The target was adenosylmethionine decarboxylase from the TACK group.

Target sequence: MPEAFEFHVIGELRGIDRSLLVDPEFVYNALVRAVTESGLTLFDVYVHRRGNGVLGVAVIGESHVAVHTWPEHNLVTVEVSSCKDPESTWEVFMILRDLFGAESYNALDLRSGIALVERLKGAAGTTS

Starting minibinder sequence: QKRRERLERLWEKAKSFSSEIEKFLAYRYGEDVTISMEPTYDEDDDTLEVELTANNGSVYILYLHDDDDDDSIRAYIERRQ

This is the structural model for those sequences.
Amino acid sequence: MPEAFEFHVIGELRGIDRSLLVDPEFVYNALVRAVTESGLTLFDVYVHRRGNGVLGVAVIGESHVAVHTWPEHNLVTVEVSSCKDPESTWEVFMILRDLFGAESYNALDLRSGIALVERLKGAAGTTS
Amino acid sequence: QKRRERLERLWEKAKSFSSEIEKFLAYRYGEDVTISMEPTYDEDDDTLEVELTANNGSVYILYLHDDDDDDSIRAYIERRQ
């Protein structure tokens, strides 16, 4: 059966201790752990202090993981993208949630696979 | 009636993710624009379709599904234009 082949989890981690959000080494290590513990192939991690926060990007097999910390809002924005499967994409997001010690989150589980999504919608309109 | 109310609630939830959708369009397609969202309700499939029109004229269709989690939503997206 045809299905989407690009998987994304995009959201916010909220209620995070500010001390973690200003620490580029913590962000670097969190990205390394979240990607590798999810079974995704890690190529590189780049972190950069930006204003009061940290921008971090992991380059992975078919796409990336990006985080941007906002210490003044106790918040991290997270983007996880992969062509592997939605489960590992979610696992990266949830490991980041746990590592940052977030009190809450929201997340968009977004799937793209150009022509296949149109075919699935036209055929059934169901999720399972 | 109850089905329509669920889809209207799904639409309200989807609107709360508009900035995440804009971020995705920016990094995946290079769209650095605001979007307007226009829903179409398919009662036969319990599916909410949302047409996304970027101010540069690009058009996407978002197919929304309720994942039974108040903190997340599942969507499929395709570019139309």

All structures and binding outcomes here were computed, with no experimental measurement behind them.

## Step 1: F24M, R28I and R74M

In the binder's first helix, F24 lay against target H8, I10 and L110, and R28 formed a salt bridge with target E6. On the binder's fourth strand, R74 paired with target D109, close to target R111. With F24M, R28I and R74M, the binder was a far weaker predicted hit than the incumbent, here the starting design. No reliable complex emerged. An aromatic ring and two salt bridges had gone together, so the blame could not be divided.

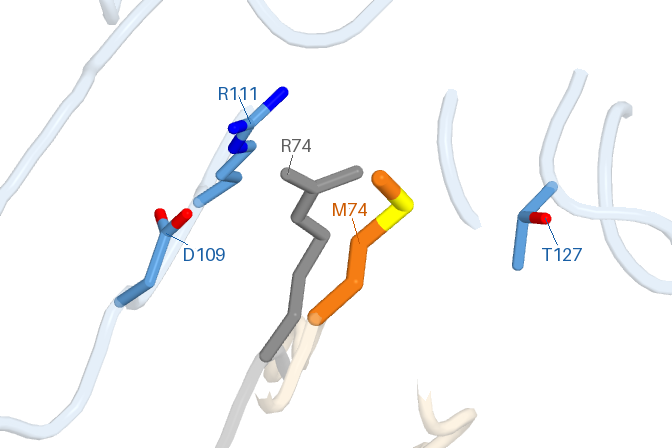
R74M, overlaid on the earlier pose near target D109 and R111, with the old side chain gray, the new one orange and target residues blue. Here and below, any dashes link polar atoms that lie close in one sampled model; the description keeps to bonds found in a majority of the models.

## Step 2: K23R, D71N and S72V

Binder K23, in the helix, grazed target T77 and E79. Loop residue D71 met target Y105 and hydrogen-bonded to the A107 backbone, while its strand neighbor S72 rested on target W90 and A107. Judged against the incumbent, K23R, D71N and S72V conferred improved predicted binding, and all were carried forward.

N71 kept the old contacts and added target N106. R23 lightly touched target I10 and T77, and V72 brushed W90, Y105 and A107. These modest changes did not clearly explain the gain.

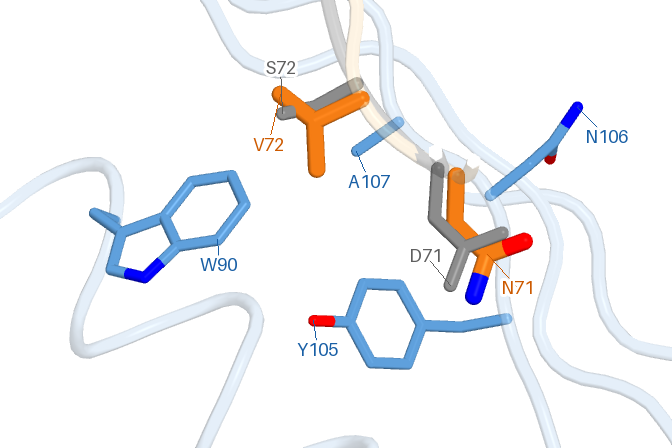
D71N and S72V beside target W90, Y105, N106 and A107.

## Step 3: A75F

Binder A75, on the fourth strand, made backbone hydrogen bonds with target D109 and R111. The A75F variant was predicted to bind far less avidly than the incumbent. The bonds survived and the ring reached target L110, but the binder moved, separating its E20 from target I10 and its F24 from target H8. The extra bulk probably displaced the helix.

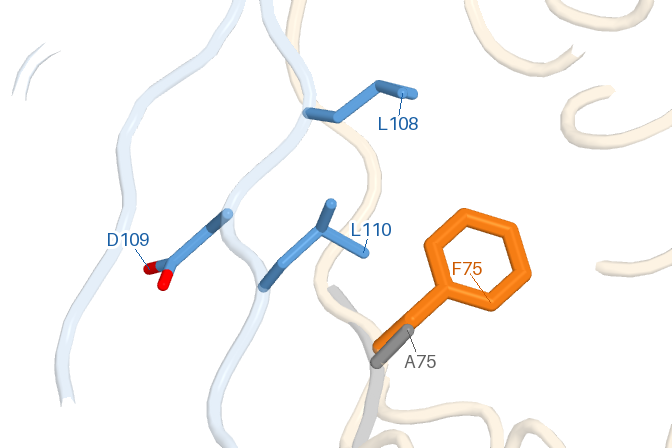
A75F beside target L108, D109 and L110.

## Step 4: N71V and I77K

Binder N71 contacted target Y105, N106 and the A107 backbone. Farther along, I77 lay against target L110 and S112 and bonded to the R111 backbone. The binder was altered by N71V and I77K, and its predicted grip was greatly loosened. The complex could not be modelled with confidence. A charge beside the target's leucine was a plausible cost, although N71V may have contributed.

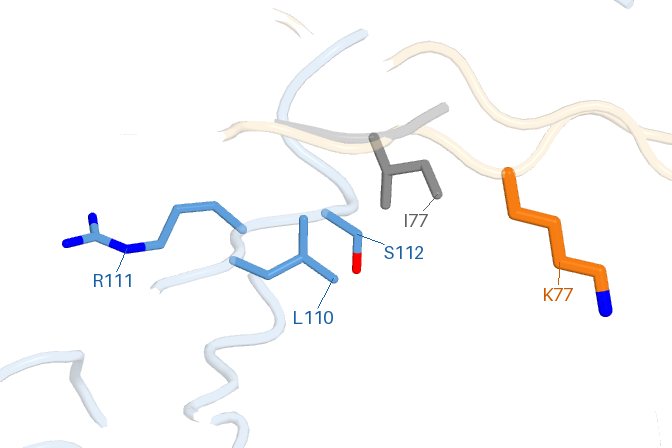
I77K, overlaid on the earlier pose near target L110, R111 and S112.

## Step 5: V72Y, I73V and Y76N

On the binder's fourth strand, V72 skimmed target W90, Y105 and A107; I73 touched target L108 and bonded to the backbone of A107 and D109; and Y76 rested on target R111 and I114. Binding was evaluated for V72Y, I73V and Y76N, which together neither helped nor hurt in the prediction. The incumbent stayed.

Y72 leaned on target W90 and hydrogen-bonded to D109, V73 preserved the old contacts, and N76 retained only target R111. Gains and losses may have cancelled.

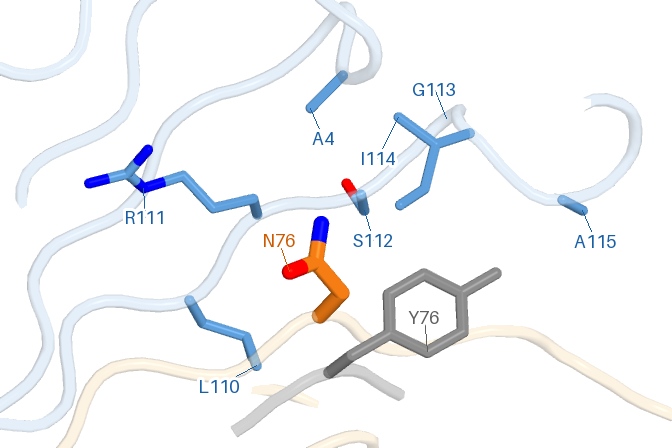
Y76N with nearby target residues including A4, R111 and I114.

## Step 6: I73L

Binder I73 paired with the target's strand at A107 and D109, its side chain against L108. With I73L, the binder was a stronger predicted hit and became the incumbent.

L73 had the same partners, but binder R23 and Y27 now both settled against target I10, while binder D69 lost its hydrogen bond to target Y105. Moving the side chain's branch one carbon outward may have let the helix seat better.

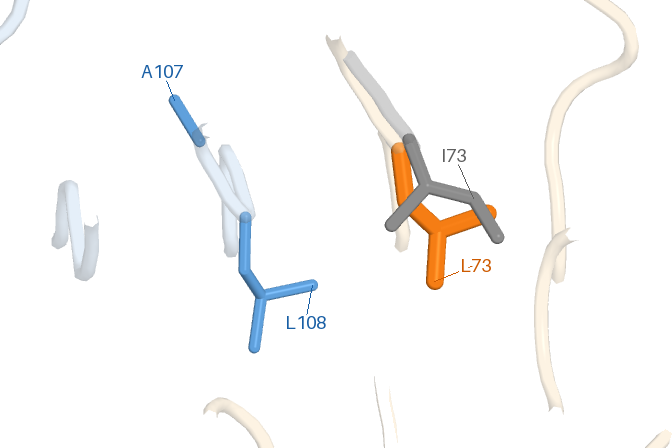
I73L beside target A107 and L108.

## Step 7: R23Q and A75E

By now, binder R23 lay across target I10 and T77 and hydrogen-bonded to the backbone of G11 and V78. Binder A75 still paired with target D109 and R111. Against the incumbent, R23Q and A75E conferred sharply diminished predicted binding, with no dependable placement on the target. Glutamine lacked arginine's reach, and glutamate put bulk and charge where phenylalanine had fared badly. Either could have been responsible.

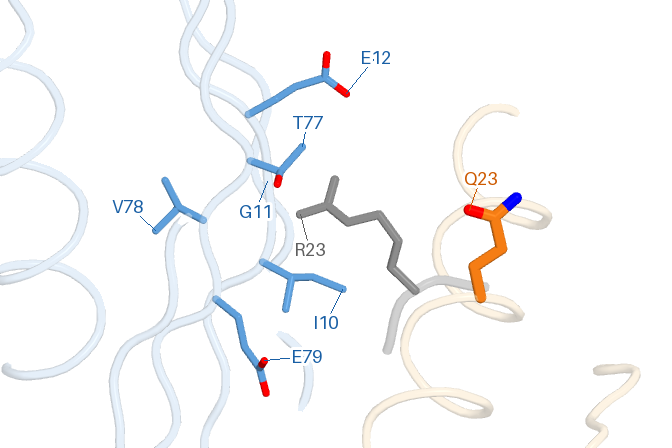
R23Q near target I10, G11, T77 and V78.

## Step 8: F24L

The ring of binder F24 covered target H8, I10 and L110. The F24L variant was expected to bind far less avidly than the incumbent. Leucine kept I10 and L110 but lost H8. Binder R23 and Y27 also left target I10, and Y27 lost a hydrogen bond to target H8. Hydrophobicity alone seemed insufficient: the broad, flat ring probably both filled this patch and positioned its neighbors.

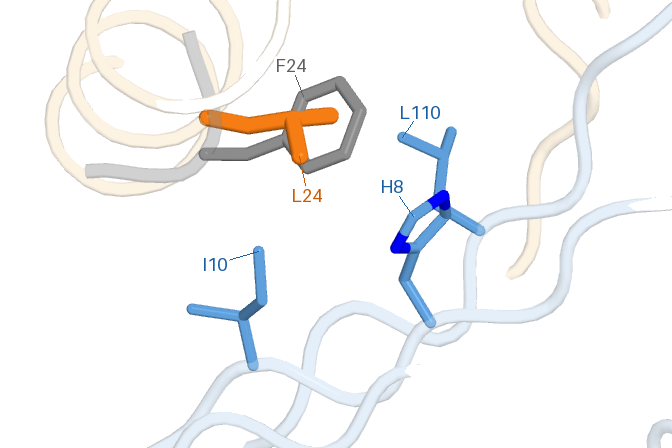
F24L beside target H8, I10 and L110.

## Step 9: F17K, I21M and Y63F

In the binder's helix, F17 rested on target N106, A107 and L108, and I21 just reached L108. Binder Y63, on the third strand, had no lasting target contact. The replacements F17K, I21M and Y63F loosened the predicted grip.

K17 lost target L108, while M21 and F63 behaved like their predecessors. Removing an aromatic cover from the target's leucine was the likeliest cause, though it was not tested alone.

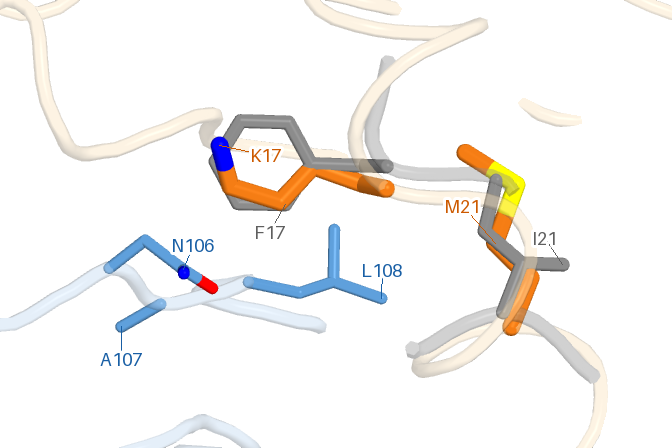
F17K and I21M near target N106, A107 and L108.

## Step 10: F24N, N71D and V72M

Binder F24 spanned target H8, I10 and L110, N71 met target Y105 and the A107 backbone, and V72 touched target W90. Binding was evaluated for F24N, N71D and V72M, which hurt it badly in the prediction.

D71 kept its contacts, and M72 added target A107 and D109. N24, however, lost target H8, and binder R23 and Y27 again came away from target I10. The resemblance to F24L pointed to the missing ring.

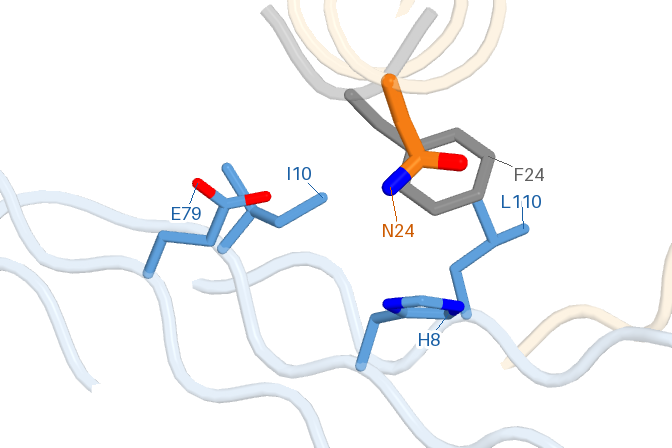
F24N near target H8, I10, E79 and L110.

## Step 11: A75V

Binder A75 engaged target D109 and R111 through its backbone. With A75V, the binder was a much weaker predicted hit than the incumbent. Valine kept those bonds and touched target L108, but binder E20 lost target I10 and L108, and binder R23 lost I10. As with phenylalanine, a local gain came at the helix's expense, suggesting that even two more carbons were too many.

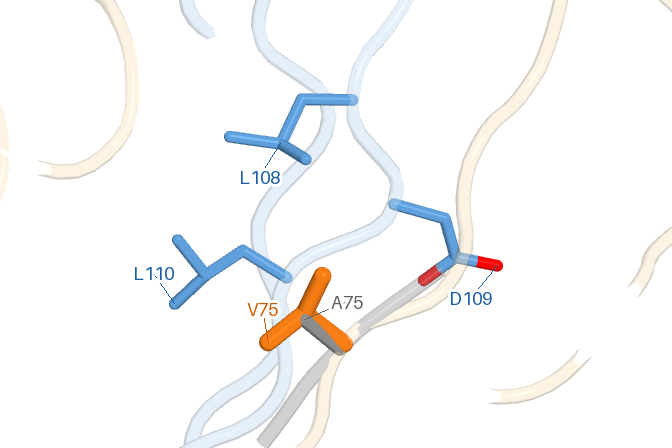
A75V beside target L108, D109 and L110.

## Step 12: I77E

Binder I77 sat against target L110 and S112, with a backbone bond to R111. Judged against the incumbent, I77E conferred diminished predicted binding. Glutamate kept all three partners, but binder Y27 lost its contact with target I10 and its hydrogen bonds to H8 and S81. Both charges tried at position 77 had now appeared in poorer designs, consistent with a preference for a nonpolar neighbor to target L110.

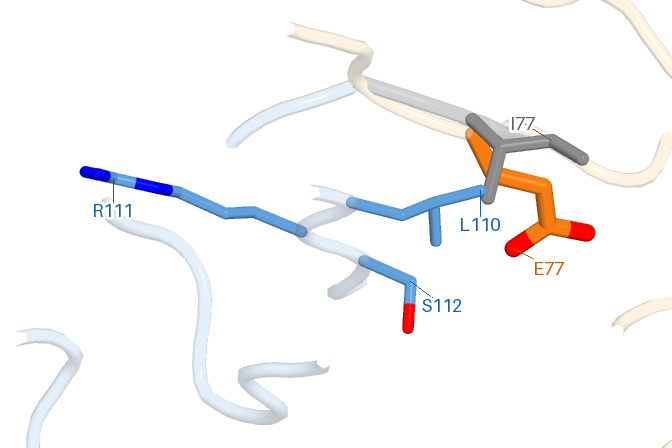
I77E beside target L110, R111 and S112.

## Step 13: R28K and R74S

Binder R28 and R74 lay against target E6 and D109, respectively, each forming a salt bridge. The variant with R28K and R74S was predicted to bind less avidly than the incumbent. K28 kept its bridge with less close contact, whereas S74 scarcely reached target D109. The lost charge pair was a reasonable suspect, but binder R23 and Y27 also slipped off target I10.

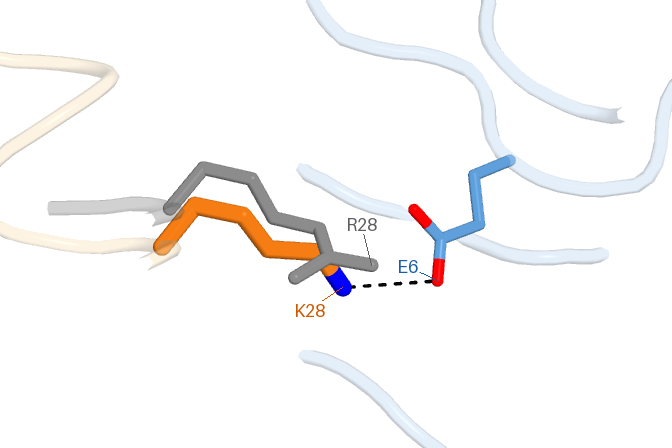
R28K beside target E6.

## Step 14: E20P and E78L

In the helix, binder E20 touched target I10 and L108, near the like charge of target E12. On the fourth strand, binder E78 grazed target L116. E20P and E78L left the predicted grip about as it was, and neither was kept.

P20 retained both nonpolar contacts, and L78 made no steady one. Relief from charge repulsion may have been offset by proline's strain on a helix or by the lost bond from binder Y27 to target H8.

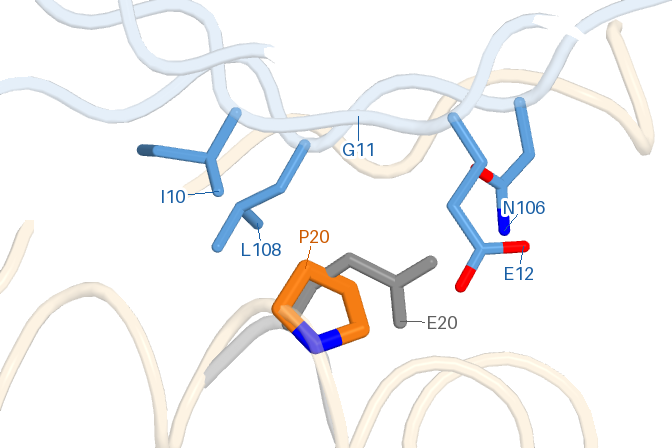
E20P near target I10, E12 and L108.

## Step 15: Y27H, V72S and L73S

Binder Y27, in the helix, hydrogen-bonded to target H8 and S81 and rested on I10, H64 and E79. Binder V72 touched target W90, and L73 paired with the target's strand beside L108. Binding was evaluated for Y27H, V72S and L73S, which severely hurt it in the prediction, leaving no credible bound arrangement. Serine had been tolerated at 72 in the starting design, so suspicion fell on the shorter ring at 27 and the lost hydrophobic side chain at 73.

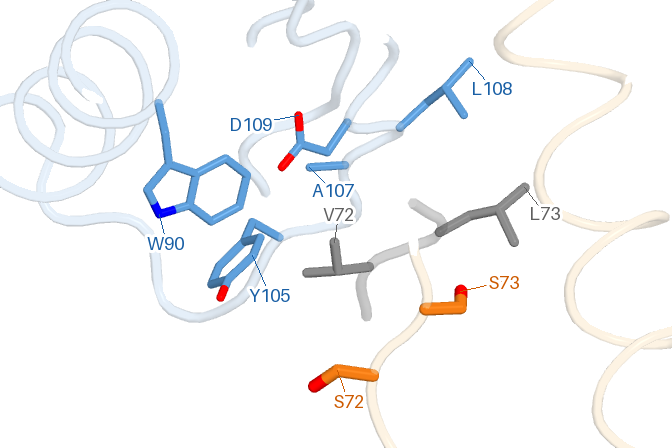
L73S and V72S, overlaid on the earlier pose near target W90, A107, L108 and D109.

## Step 16: R28Y and R74D

Binder R28 and R74 supplied positive partners for target E6 and D109. With R28Y and R74D, the binder was a weaker predicted hit than the incumbent. Y28 hydrogen-bonded to target E6 and touched H8, while D74 faced target D109 with the same charge. Losing both salt bridges and adding a repulsion probably outweighed the tyrosine's contacts.

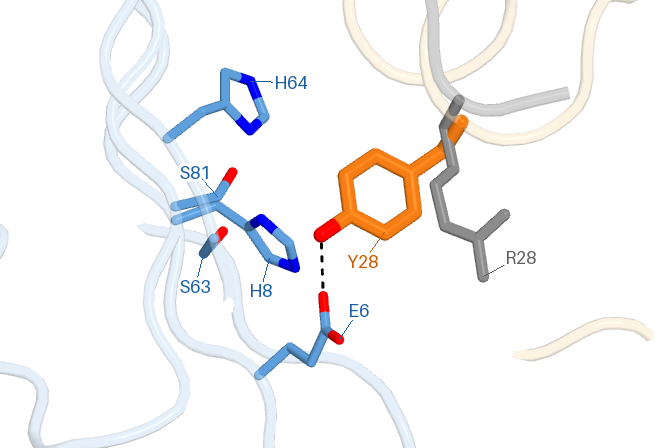
R28Y near target E6, H8, H64 and S81.

## Step 17: E20N and D67H

Binder E20 lay on target I10 and L108, close to the acidic E12, while binder D67 occupied a loop with no persistent target contact. Against the incumbent, E20N and D67H conferred improved predicted binding, and both were carried forward.

N20 still touched target L108 and hydrogen-bonded to N106 and the I10 backbone. Binder R23 gained a salt bridge to target E79, and binder D69 regained its bond to target Y105. H67 made no steady contact, so the neutral, hydrogen-bonding amide at 20 was the likelier, though unproven, source of the gain.

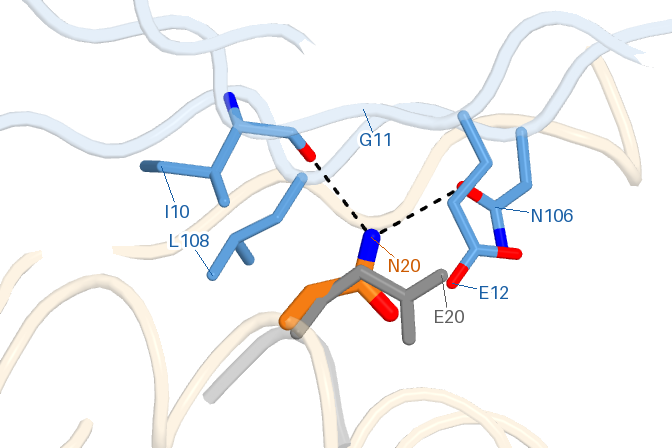
E20N near target I10, E12, N106 and L108.

## Step 18: R28Y

In the new incumbent, binder R28 still formed its salt bridge with target E6. The R28Y variant was expected to bind far less avidly. Tyrosine again bonded to target E6 and touched H8, but the binder was repositioned: its F17 left target L108, and its N20 lost both hydrogen bonds. The arginine's charge and flexibility probably helped hold the helix in place.

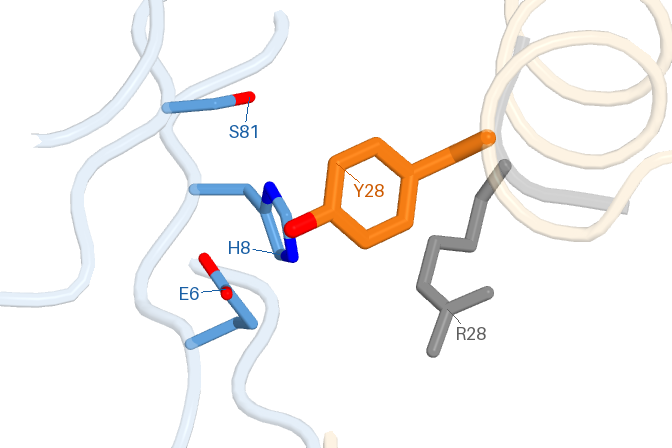
R28Y near target E6, H8 and S81.

## Step 19: F17Q and R74S

Binder F17 covered target N106, A107 and L108, and binder R74 paired with target D109, near R111. The binder was altered by F17Q and R74S, and its predicted grip was loosened. Q17 touched target N106 and bonded to the A107 backbone but lost L108, while S74 gave up the salt bridge. Both losses had appeared in earlier weaker variants, and either could have mattered here.

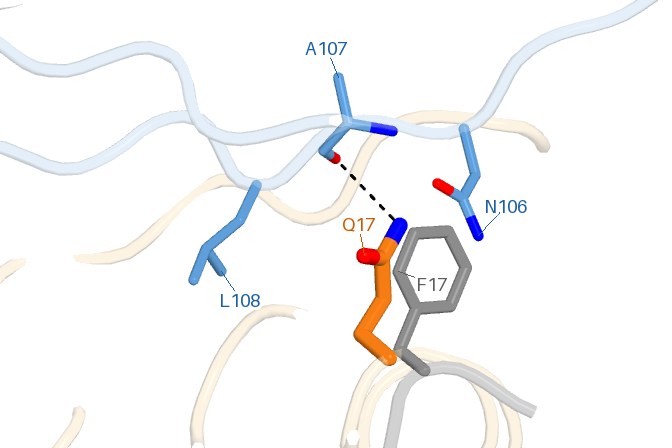
F17Q beside target N106, A107 and L108.

## What the target wanted

The best design came from step 17. It carried E20N, K23R, D67H, D71N, S72V and I73L, had a confidently modelled interface, and was predicted to bind far better than the start.

Final sequence: QKRRERLERLWEKAKSFSSNIERFLAYRYGEDVTISMEPTYDEDDDTLEVELTANNGSVYILYLHDHDDDNVLRAYIERRQ

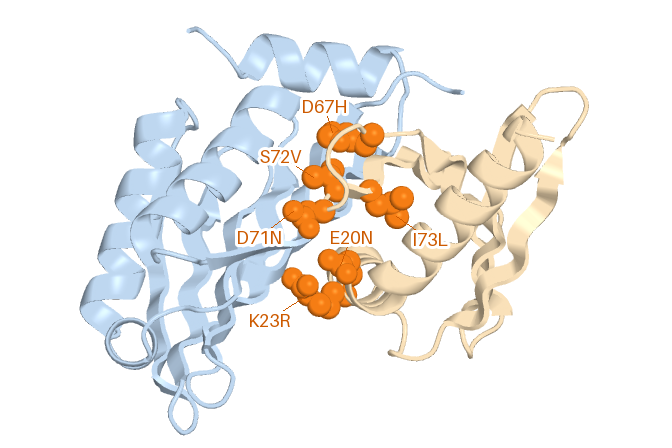
The final complex, with the target pale blue, the binder pale orange and side chains that differ from the start as orange spheres.

The predictions favored a binder strand paired, through the backbone of positions 71, 73, 75 and 77, with target A107, D109 and R111. Along it they favored leucine at 73 against target L108, tiny alanine at 75, and nonpolar isoleucine at 77 against target L110. Positions 72 and 76 appeared more forgiving.

On the binder's helix, they favored phenylalanine at 24 over target H8, I10 and L110, and arginine at 28 opposite target E6. Grouped replacements gave less direct support for F17 over target L108, neutral N20 near target E12, long R23 reaching target E79, Y27 bonding to target H8 and S81, and R74 opposite target D109.

The changes to avoid were enlarging binder position 75, removing the ring at 24, charging 77 and giving up the salt bridges. In these models, a new local contact was a poor trade when it unseated the helix from target H8 and I10.